Biochemist: This site on an Actinomycetota thioredoxin mixes charged side chains with exposed hydrophobic ones. How does an antibody cover the greasy parts without burying a charge that has no partner?

The target is: MLIGKPGCHLCDDARVVIDQVISQFRQENPAAEISYVEQNILEDEELLRIHHDEIPVLKINGLVHNFWKIDPERFRAALEKLVS

The starting Fv is: VH: EVQLLESGGGLVQPGGSLRLSCAASGFTFSSHGMSWVRQAPGKGLEWVSSIFETGEYIWYADSVKGRFTISRDNSKNTLYLQMNSLRAEDTAVYYCARTGALGDYPNERLGVWGQGTTVTVSS VL: QAVLTQPASLSASPGASASLTCTLRSGISVGGYNIYWYQQKPGSPPQYLLRYFNDYNKQQGSGVPSRFSGSKDASANAGILLISGLQSEDEADYYCMIRTLTGDVFGGGTKLTVL

Modelled complex:
């Protein structure tokens, strides 16, 4: 899950990285089930209270993976650990 | 130069009211969230309240909820704290501090602090 | 149980290193949190030092010397502020902070004495 908002350039940058890593991961792991969702932080007061000045936030299976900038190599490694 | 300057502290009796102000300069005030943090004499730091950059979302510590009201005037670059029903335990130095800008980096939570203003609640 | 626990005091010699710990209570894991560190000298407001999430997501405060660094000890469930090459000016109170559902939470602070 990527927590962000419309008009956030860091969120747009993160989305590009996430789309690339997930696309490559699905090609390399066709049997793996992976879903990706985005959450607009302005639609969830609880998330806004916690994360309002640290978006985008990427969570993997409910756990925070990273804030602001997503490193494609570290994100790919985290996904690989889930299928090994 | 980013600066925050608190004012409005003083001596007040229990049950009284004070309004603190924090004048901001050197940055785009309307693009940053703001917070109040207090420090009782000889004690540690305690978060009091935060306000979103538009003023639309507001958060309070349980210890002050219902008694304190945070607000901001983005046209005057000023943060406020209205303190009502004051208690002896509210005695502290009150700091205003800048939170980060939404969707920006690098982003520092409580990265800039004012000098503080002293509130003393005593009979 | 306090959310963040810091030792009340720590002493170290000039030129040595000091390792200040910020331990999270059981039930929450240090790996999921940005750990914020602040320095406060007597009579002055706190000053932001740095934030540490991991080695790839961290930030040094403006003008903060590189001898200040953050890390985490997952086995101790703790954030760590390391100050190397201690100077007399490093004598201060140090606070850690995390963001929670109920607001920003500070540790009780550690008084560092440089002798």
């Amino acid at each position: 899950m990527l927590i962000g908002k419309p008009g956030c350039h860091l969120c747009d940058d993160a989305r590009v990285v996430i789309d690339q890593v997930i696309s490559q991961f699905r090609q390399e792991n066709p049997a793996a089930e992976i879903s990706y969702v985005e959450q607009n932080i302005l639609e969830d007061e609880e998330l806004l209270r916690i994360h309002h000045d640290e978006i985008p936030v990427l969570k993997i299976n409910g756990l925070v993976h990273n804030f602001w900038k997503i490193d494609p190599e570290r994100f790919r490694a985290a996904l690989e650990k889930l299928v090994s | 130069e980013v600066q925050l300057l608190e004012s409005g502290g003083g001596l007040v009796q229990p049950g009284g009211s004070l309004r603190l102000s924090c004048a901001a300069s050197g940055f785009t005030f309307s693009s940053h969230g703001m917070s109040w943090v207090r420090q009782a004499p000889g004690k540690g730091l305690e978060w009091v309240s935060s306000i979103f950059e538009t003023g639309e979302y507001i958060w309070y510590a349980d210890s002050v909820k219902g008694r304190f009201t945070i607000s901001r005037d983005n046209s005057k670059n000023t943060l406020y704290l209205q303190m009502n029903s004051l208690r002896a335990e509210d005695t502290a130095v009150y700091y205003c501090a800048r939170t980060g800008a939404l969707g920006d980096y690098p982003n520092e939570r409580l990265g800039v602090w004012g000098q503080g203003t002293t509130v003393t609640v005593s009979s | 149980q306090a959310v963040l626990t810091q030792p009340a005091s720590l002493s170290a010699s000039p030129g040595a290193s000091a390792s200040l710990t910020c331990t999270l209570r059981s039930g929450i894991s240090v790996g999921g949190y940005n750990i914020y560190w602040y320095q406060q000298k007597p009579g002055s407001p706190p000053q932001y030092l740095l934030r540490y999430f991991n080695d790839y997501n961290k930030q040094q405060g403006s003008g903060v010397p590189s001898r200040f660094s953050g890390s985490k000890d997952a086995s101790a469930n703790a954030g760590i502020l390391l100050i190397s090459g201690l100077q007399s000016e490093d004598e201060a109170d140090y606070y850690c902070m995390i963001r929670t559902l109920t607001g920003d939470v500070f540790g009780g602070g550690t008084k560092l004495t440089v002798l």

Structural biologist: We can compare candidates with the parent, the best design so far. All structures and binding effects here are computed, not measured. Numbering is sequential along each chain; H: and L: mark heavy and light chain residues, and unprefixed residues are the target's.

Biochemist: What does H:Trp59 touch in CDR-H2, and how does H:Trp59Gln fare?

Structural biologist: The starting antibody cannot be placed reliably on the target, so all its contacts are unknown. The candidate underperforms in silico, and its own placement is too uncertain to explain why.

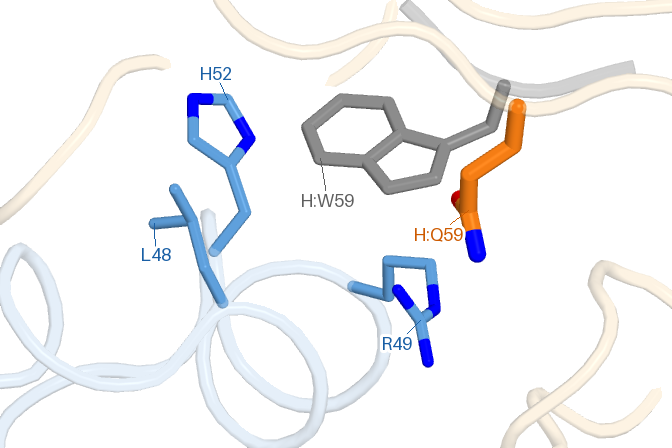
H:Trp59Gln near Leu48, Arg49 and His52, with the old side chain gray, the new one orange and target residues blue. The close-ups each come from a single predicted structure, whose polar contacts are dashed; the text follows the consensus of the predictions, so the two can differ.

Biochemist: And L:Arg99Phe, in CDR-L3?

Structural biologist: It also underperforms. Trading the charge for an aromatic ring leaves the binding mode unresolved.

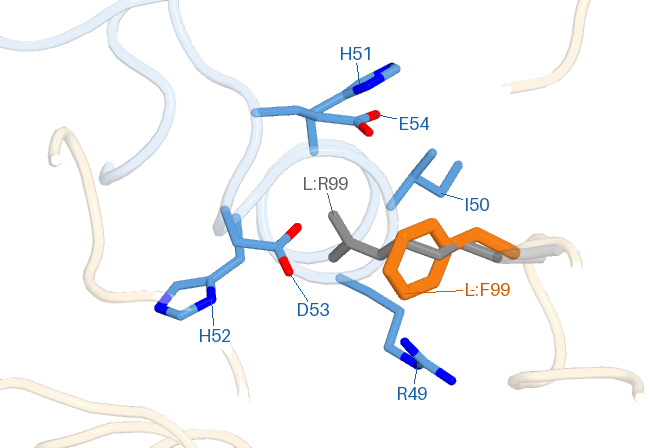
L:Arg99Phe beside the target stretch from Arg49 to Glu54.

Biochemist: What about H:Gly33Val, H:Trp59Tyr and L:Tyr56Phe together, in CDR-H1, H2 and L2?

Structural biologist: The trio underperforms in silico. No dependable complex emerges, and no single substitution can be blamed.

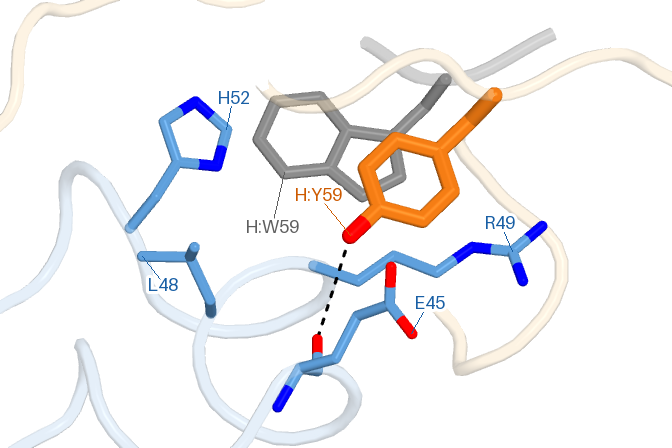
H:Trp59Tyr with Glu45, Leu48, Arg49 and His52.

Biochemist: Suppose each light chain CDR changes, with L:Tyr36Phe, L:Phe53Leu and L:Leu101Asp?

Structural biologist: That candidate underperforms too, again without trustworthy contacts to interpret.

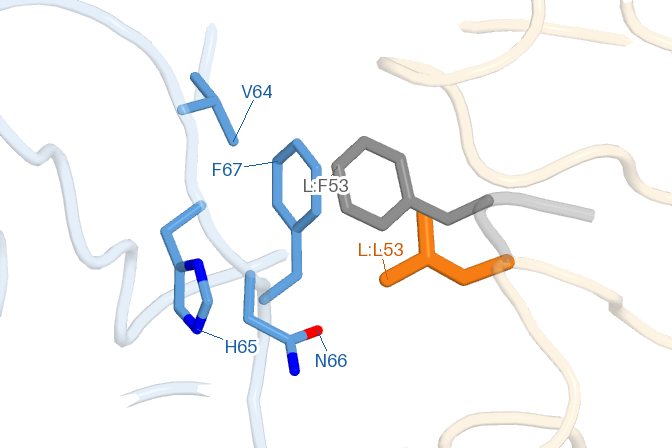
L:Phe53Leu beside Val64 through Phe67.

Biochemist: H:Tyr105Ala removes a ring from CDR-H3. What follows?

Structural biologist: It comes out about level with the parent, which stays. The alanine is modelled just grazing Leu10 and Trp68.

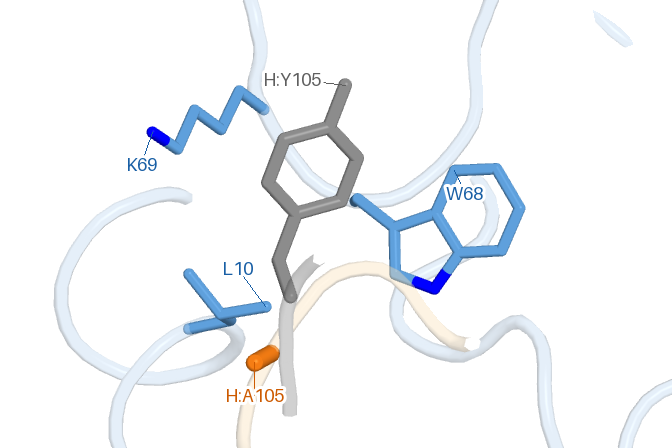
H:Tyr105Ala near Leu10, Trp68 and Lys69.

Biochemist: And L:Leu101Asp alone?

Structural biologist: Another near tie, so it is not kept. The aspartate lies against Ile50 and hydrogen-bonds to Arg49 through its backbone, a bond that needs no acidic side chain.

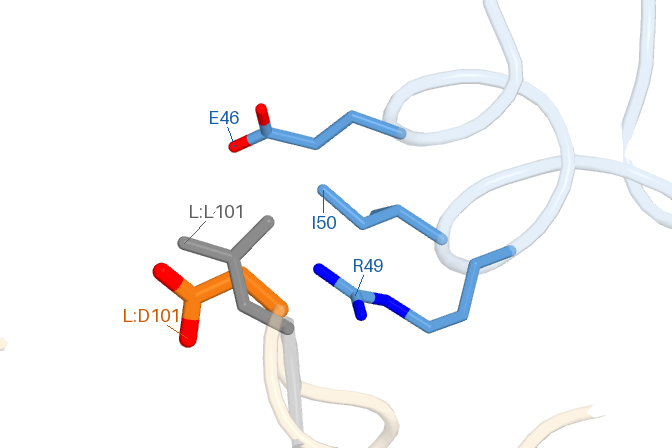
L:Leu101Asp with Glu46, Arg49 and Ile50.

Biochemist: What does L:Arg99Ile do?

Structural biologist: The arginine has no assignable contacts. This candidate outperforms by a wide margin in silico and becomes the parent. The isoleucine rests on Ile50, in a target helix. Since phenylalanine also removes the charge yet underperforms, I infer that a compact aliphatic shape matters here.

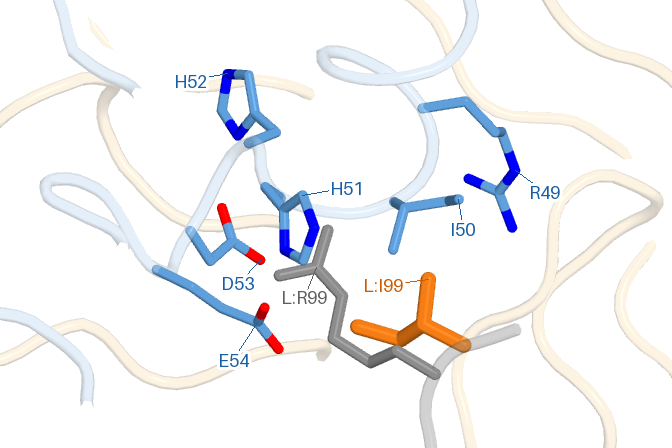
L:Arg99Ile beside Arg49 through Glu54.

Biochemist: Nearby, how does L:Gly103Glu compare?

Structural biologist: The glycine's backbone hydrogen-bonds to Arg49. The outcome is essentially unchanged, and the parent stays. Glutamate keeps that bond, and contacts appear elsewhere, including a salt bridge from L:Arg51 to Glu54, without a net benefit.

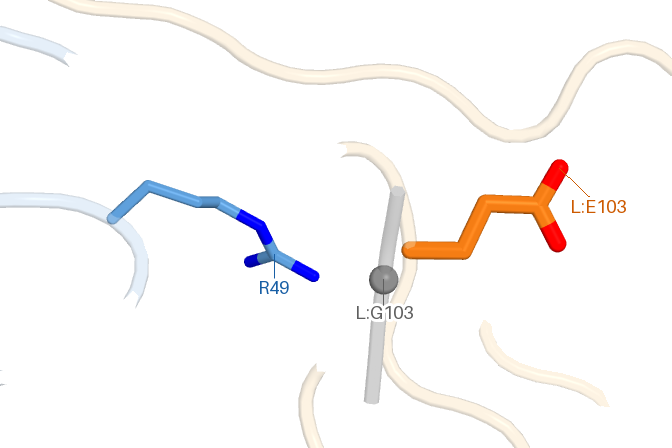
L:Gly103Glu with Arg49.

Biochemist: What about L:Tyr56Phe by itself?

Structural biologist: The tyrosine leans on Arg74. Without its hydroxyl, the candidate underperforms in silico. Phenylalanine still meets Arg74, so local packing does not explain this, though elsewhere the backbone bond from H:Gly100 to Asp53 disappears.

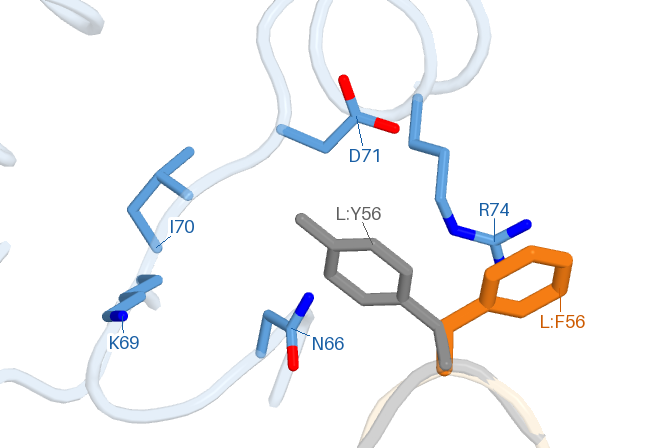
L:Tyr56Phe near Asn66, Asp71 and Arg74.

Biochemist: How does CDR-H3 take H:Leu102Arg?

Structural biologist: The leucine nestles among Lys5, Ile41, Leu42, Leu48, His52 and Ile55. Arginine underperforms severely, and the complex is no longer reliably predicted. That largely hydrophobic pocket probably cannot accommodate a long cation, especially next to Lys5.

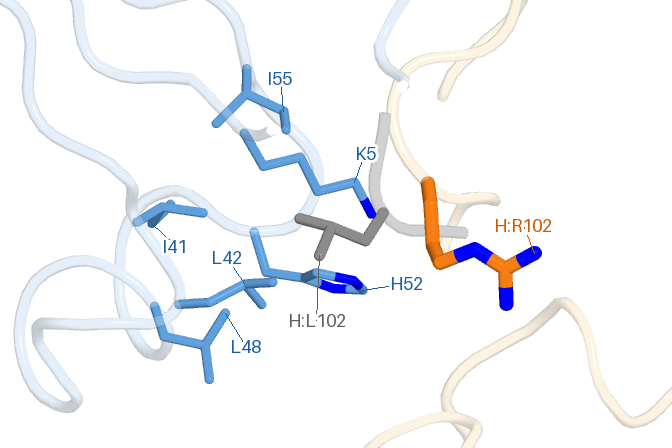
H:Leu102Arg among Lys5, Ile41, Leu42, Leu48, His52 and Ile55.

Biochemist: And H:Asn107Pro, in the same loop?

Structural biologist: The asparagine touches Asp53 and hydrogen-bonds to its backbone. In silico, the candidate underperforms badly. Proline contacts Trp68 instead, while H:Gly100 loses its bond to Asp53, H:Phe52 leaves Leu42 and H:Glu53 stops packing against His52. Proline cannot donate a hydrogen bond, and its rigidity may reshape the loop.

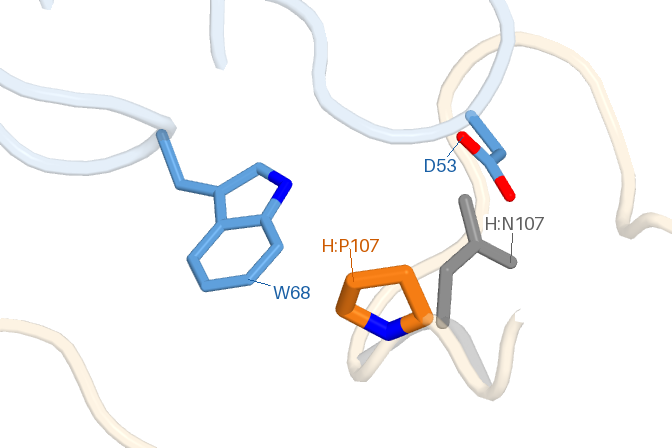
H:Asn107Pro with Asp53 and Trp68.

Biochemist: What if H:Asn107Pro comes with H:Tyr105Ser and H:Arg109Tyr?

Structural biologist: In the parent, H:Tyr105 covers Leu10, Trp68 and Lys69, and H:Arg109 forms a salt bridge with Asp53 while lying near the like-charged Arg49. The combination underperforms. Serine finds no lasting contact; proline and the new tyrosine touch Asp53 without the former hydrogen bond or salt bridge. Those losses plausibly outweigh gains elsewhere, but their shares cannot be separated.

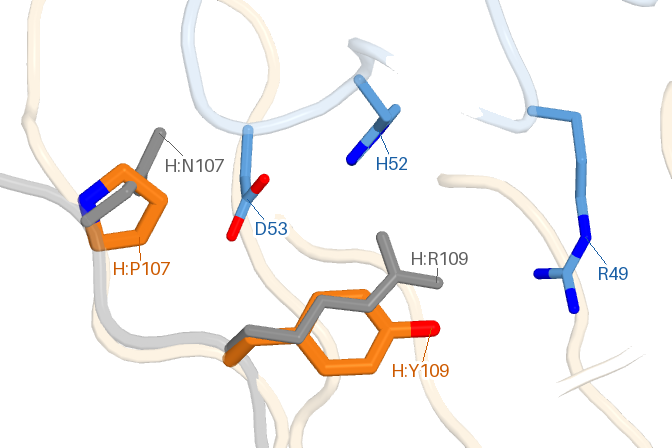
H:Arg109Tyr and H:Asn107Pro near Arg49, His52 and Asp53.

Biochemist: What happens with H:Gly100Arg?

Structural biologist: This CDR-H3 glycine bonds to Asp53 through its backbone. The substitution underperforms heavily in silico, leaving no credible placement. There may be no room for arginine.

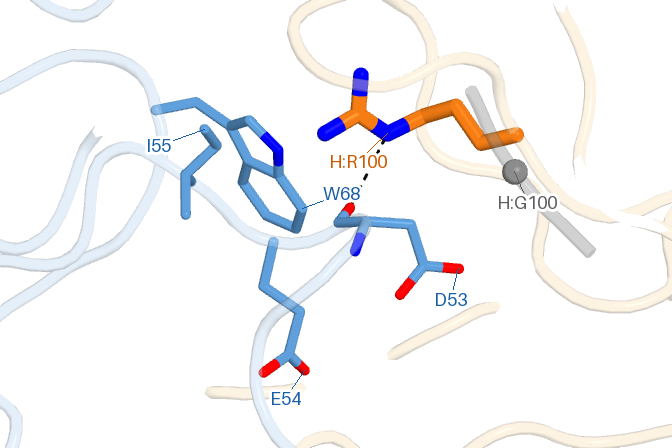
H:Gly100Arg with Asp53, Glu54, Ile55 and Trp68.

Biochemist: And H:Tyr57Leu, in CDR-H2?

Structural biologist: The tyrosine lies across Glu45 and Leu48 and hydrogen-bonds to the Leu42 backbone. Leucine underperforms. It keeps only the Glu45 contact, and neighboring H:Trp59 loses its hydrogen bond to Glu45. The ring's reach and its hydroxyl both seem useful along this helical surface.

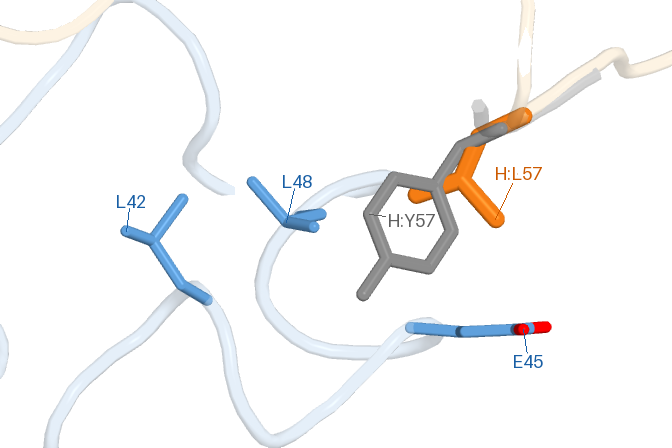
H:Tyr57Leu beside Leu42, Glu45 and Leu48.

Biochemist: How about a small side chain, with H:Gly100Ser?

Structural biologist: That replaces the same glycine next to Asp53, and it too greatly underperforms, with no dependable pose. As both serine and arginine do poorly, I suspect very tight space or a backbone conformation that favors glycine.

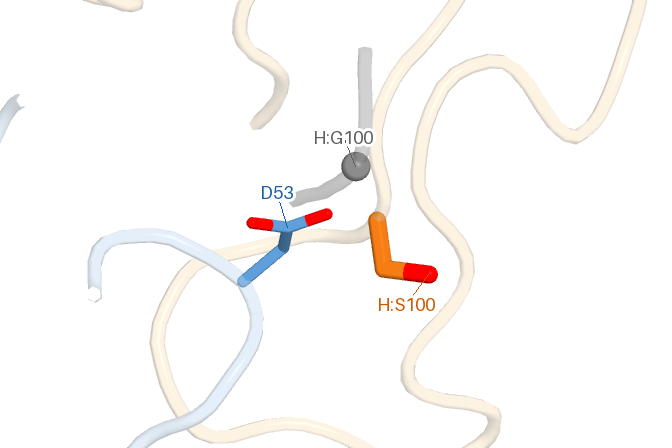
H:Gly100Ser with Asp53.

Biochemist: What comes of combining H:Gly33Val, L:Tyr56Phe and L:Gly103Glu?

Structural biologist: Beforehand, H:Gly33 only brushes His52, L:Tyr56 meets Arg74 and L:Gly103 bonds to Arg49. The candidate strongly outperforms in silico, and all three carry forward. Valine packs against His52, as H:Thr99 now does, and the two light chain contacts persist. H:Arg109 gains hydrogen bonds to the backbones of Arg49 and Ile50, although H:Glu53 releases His52 and H:Gly100 loses its Asp53 bond. Filling space beside His52 may help, but valine never appears alone, so the credit belongs to the combination.

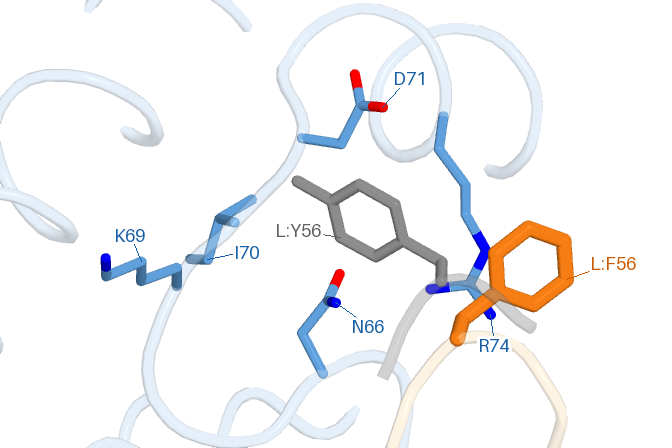
L:Tyr56Phe with Asn66, Lys69, Asp71 and Arg74.

Biochemist: And L:Asn54Asp, in CDR-L2?

Structural biologist: The asparagine makes only glancing contact with Arg74. Aspartate outperforms in silico and is kept. Its contact remains marginal, so packing offers no explanation; longer-range attraction to the arginine might.

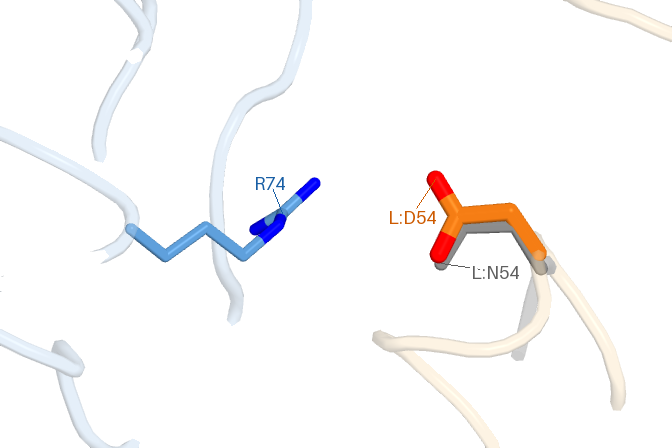
L:Asn54Asp near Arg74.

Biochemist: What about H:Trp59Glu with L:Asn57Thr and L:Leu101Asn?

Structural biologist: The tryptophan spans Glu45, Leu48 and Arg49, L:Asn57 bonds to the backbones of His65 and Phe67, and L:Leu101 touches Glu46 and Ile50. This candidate underperforms by a large margin. Glutamate forms a salt bridge with Arg49 and the new asparagine bonds to Glu46, but these positions stop covering Leu48 and Ile50, and threonine lacks both bonds to the strand. The new polar contacts apparently cannot repay the combined losses.

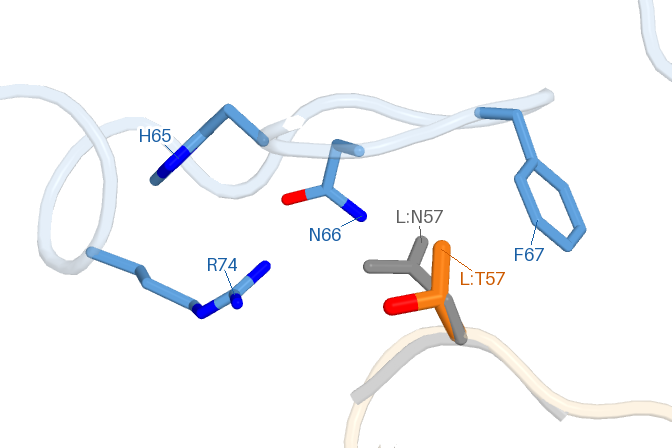
L:Asn57Thr beside His65, Asn66, Phe67 and Arg74.

Biochemist: Which design is best overall?

Structural biologist: The one carrying H:Gly33Val, L:Asn54Asp, L:Tyr56Phe, L:Arg99Ile and L:Gly103Glu. It far outperforms the start in silico and has a confidently predicted interface.

Its sequence is: VH: EVQLLESGGGLVQPGGSLRLSCAASGFTFSSHVMSWVRQAPGKGLEWVSSIFETGEYIWYADSVKGRFTISRDNSKNTLYLQMNSLRAEDTAVYYCARTGALGDYPNERLGVWGQGTTVTVSS VL: QAVLTQPASLSASPGASASLTCTLRSGISVGGYNIYWYQQKPGSPPQYLLRYFDDFNKQQGSGVPSRFSGSKDASANAGILLISGLQSEDEADYYCMIITLTEDVFGGGTKLTVL

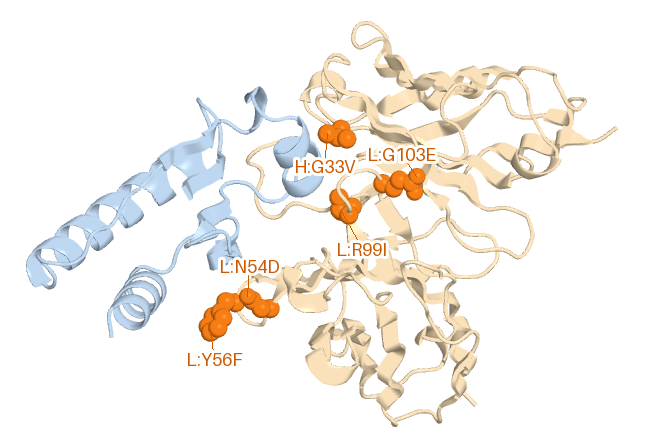
The final complex, with the target pale blue, the binder pale orange and side chains that differ from the start as orange spheres.

Biochemist: So what does this target want from a binder?

Structural biologist: The predictions favor aliphatic side chains at two spots: L:Ile99 against Ile50, and H:Leu102 in the pocket by Leu42 and Ile55. They favor aromatics that also hydrogen-bond, H:Tyr57 and H:Trp59, around Glu45 and Leu48, and H:Val33 against His52, at least in combination.

Around that packing, the modelled polar groups have partners. Asp53 pairs with H:Arg109 and framework L:Arg51, Arg49 with L:Asp104 and the CDR-L3 backbone, and the strand backbone with L:Asn57. An acid, L:Asp54, is preferred near Arg74.

The predictions argue against arginine in either aliphatic spot, phenylalanine in place of L:Ile99, a side chain on H:Gly100, proline in place of H:Asn107, and giving up broad packing and backbone hydrogen bonds for new polar pairs.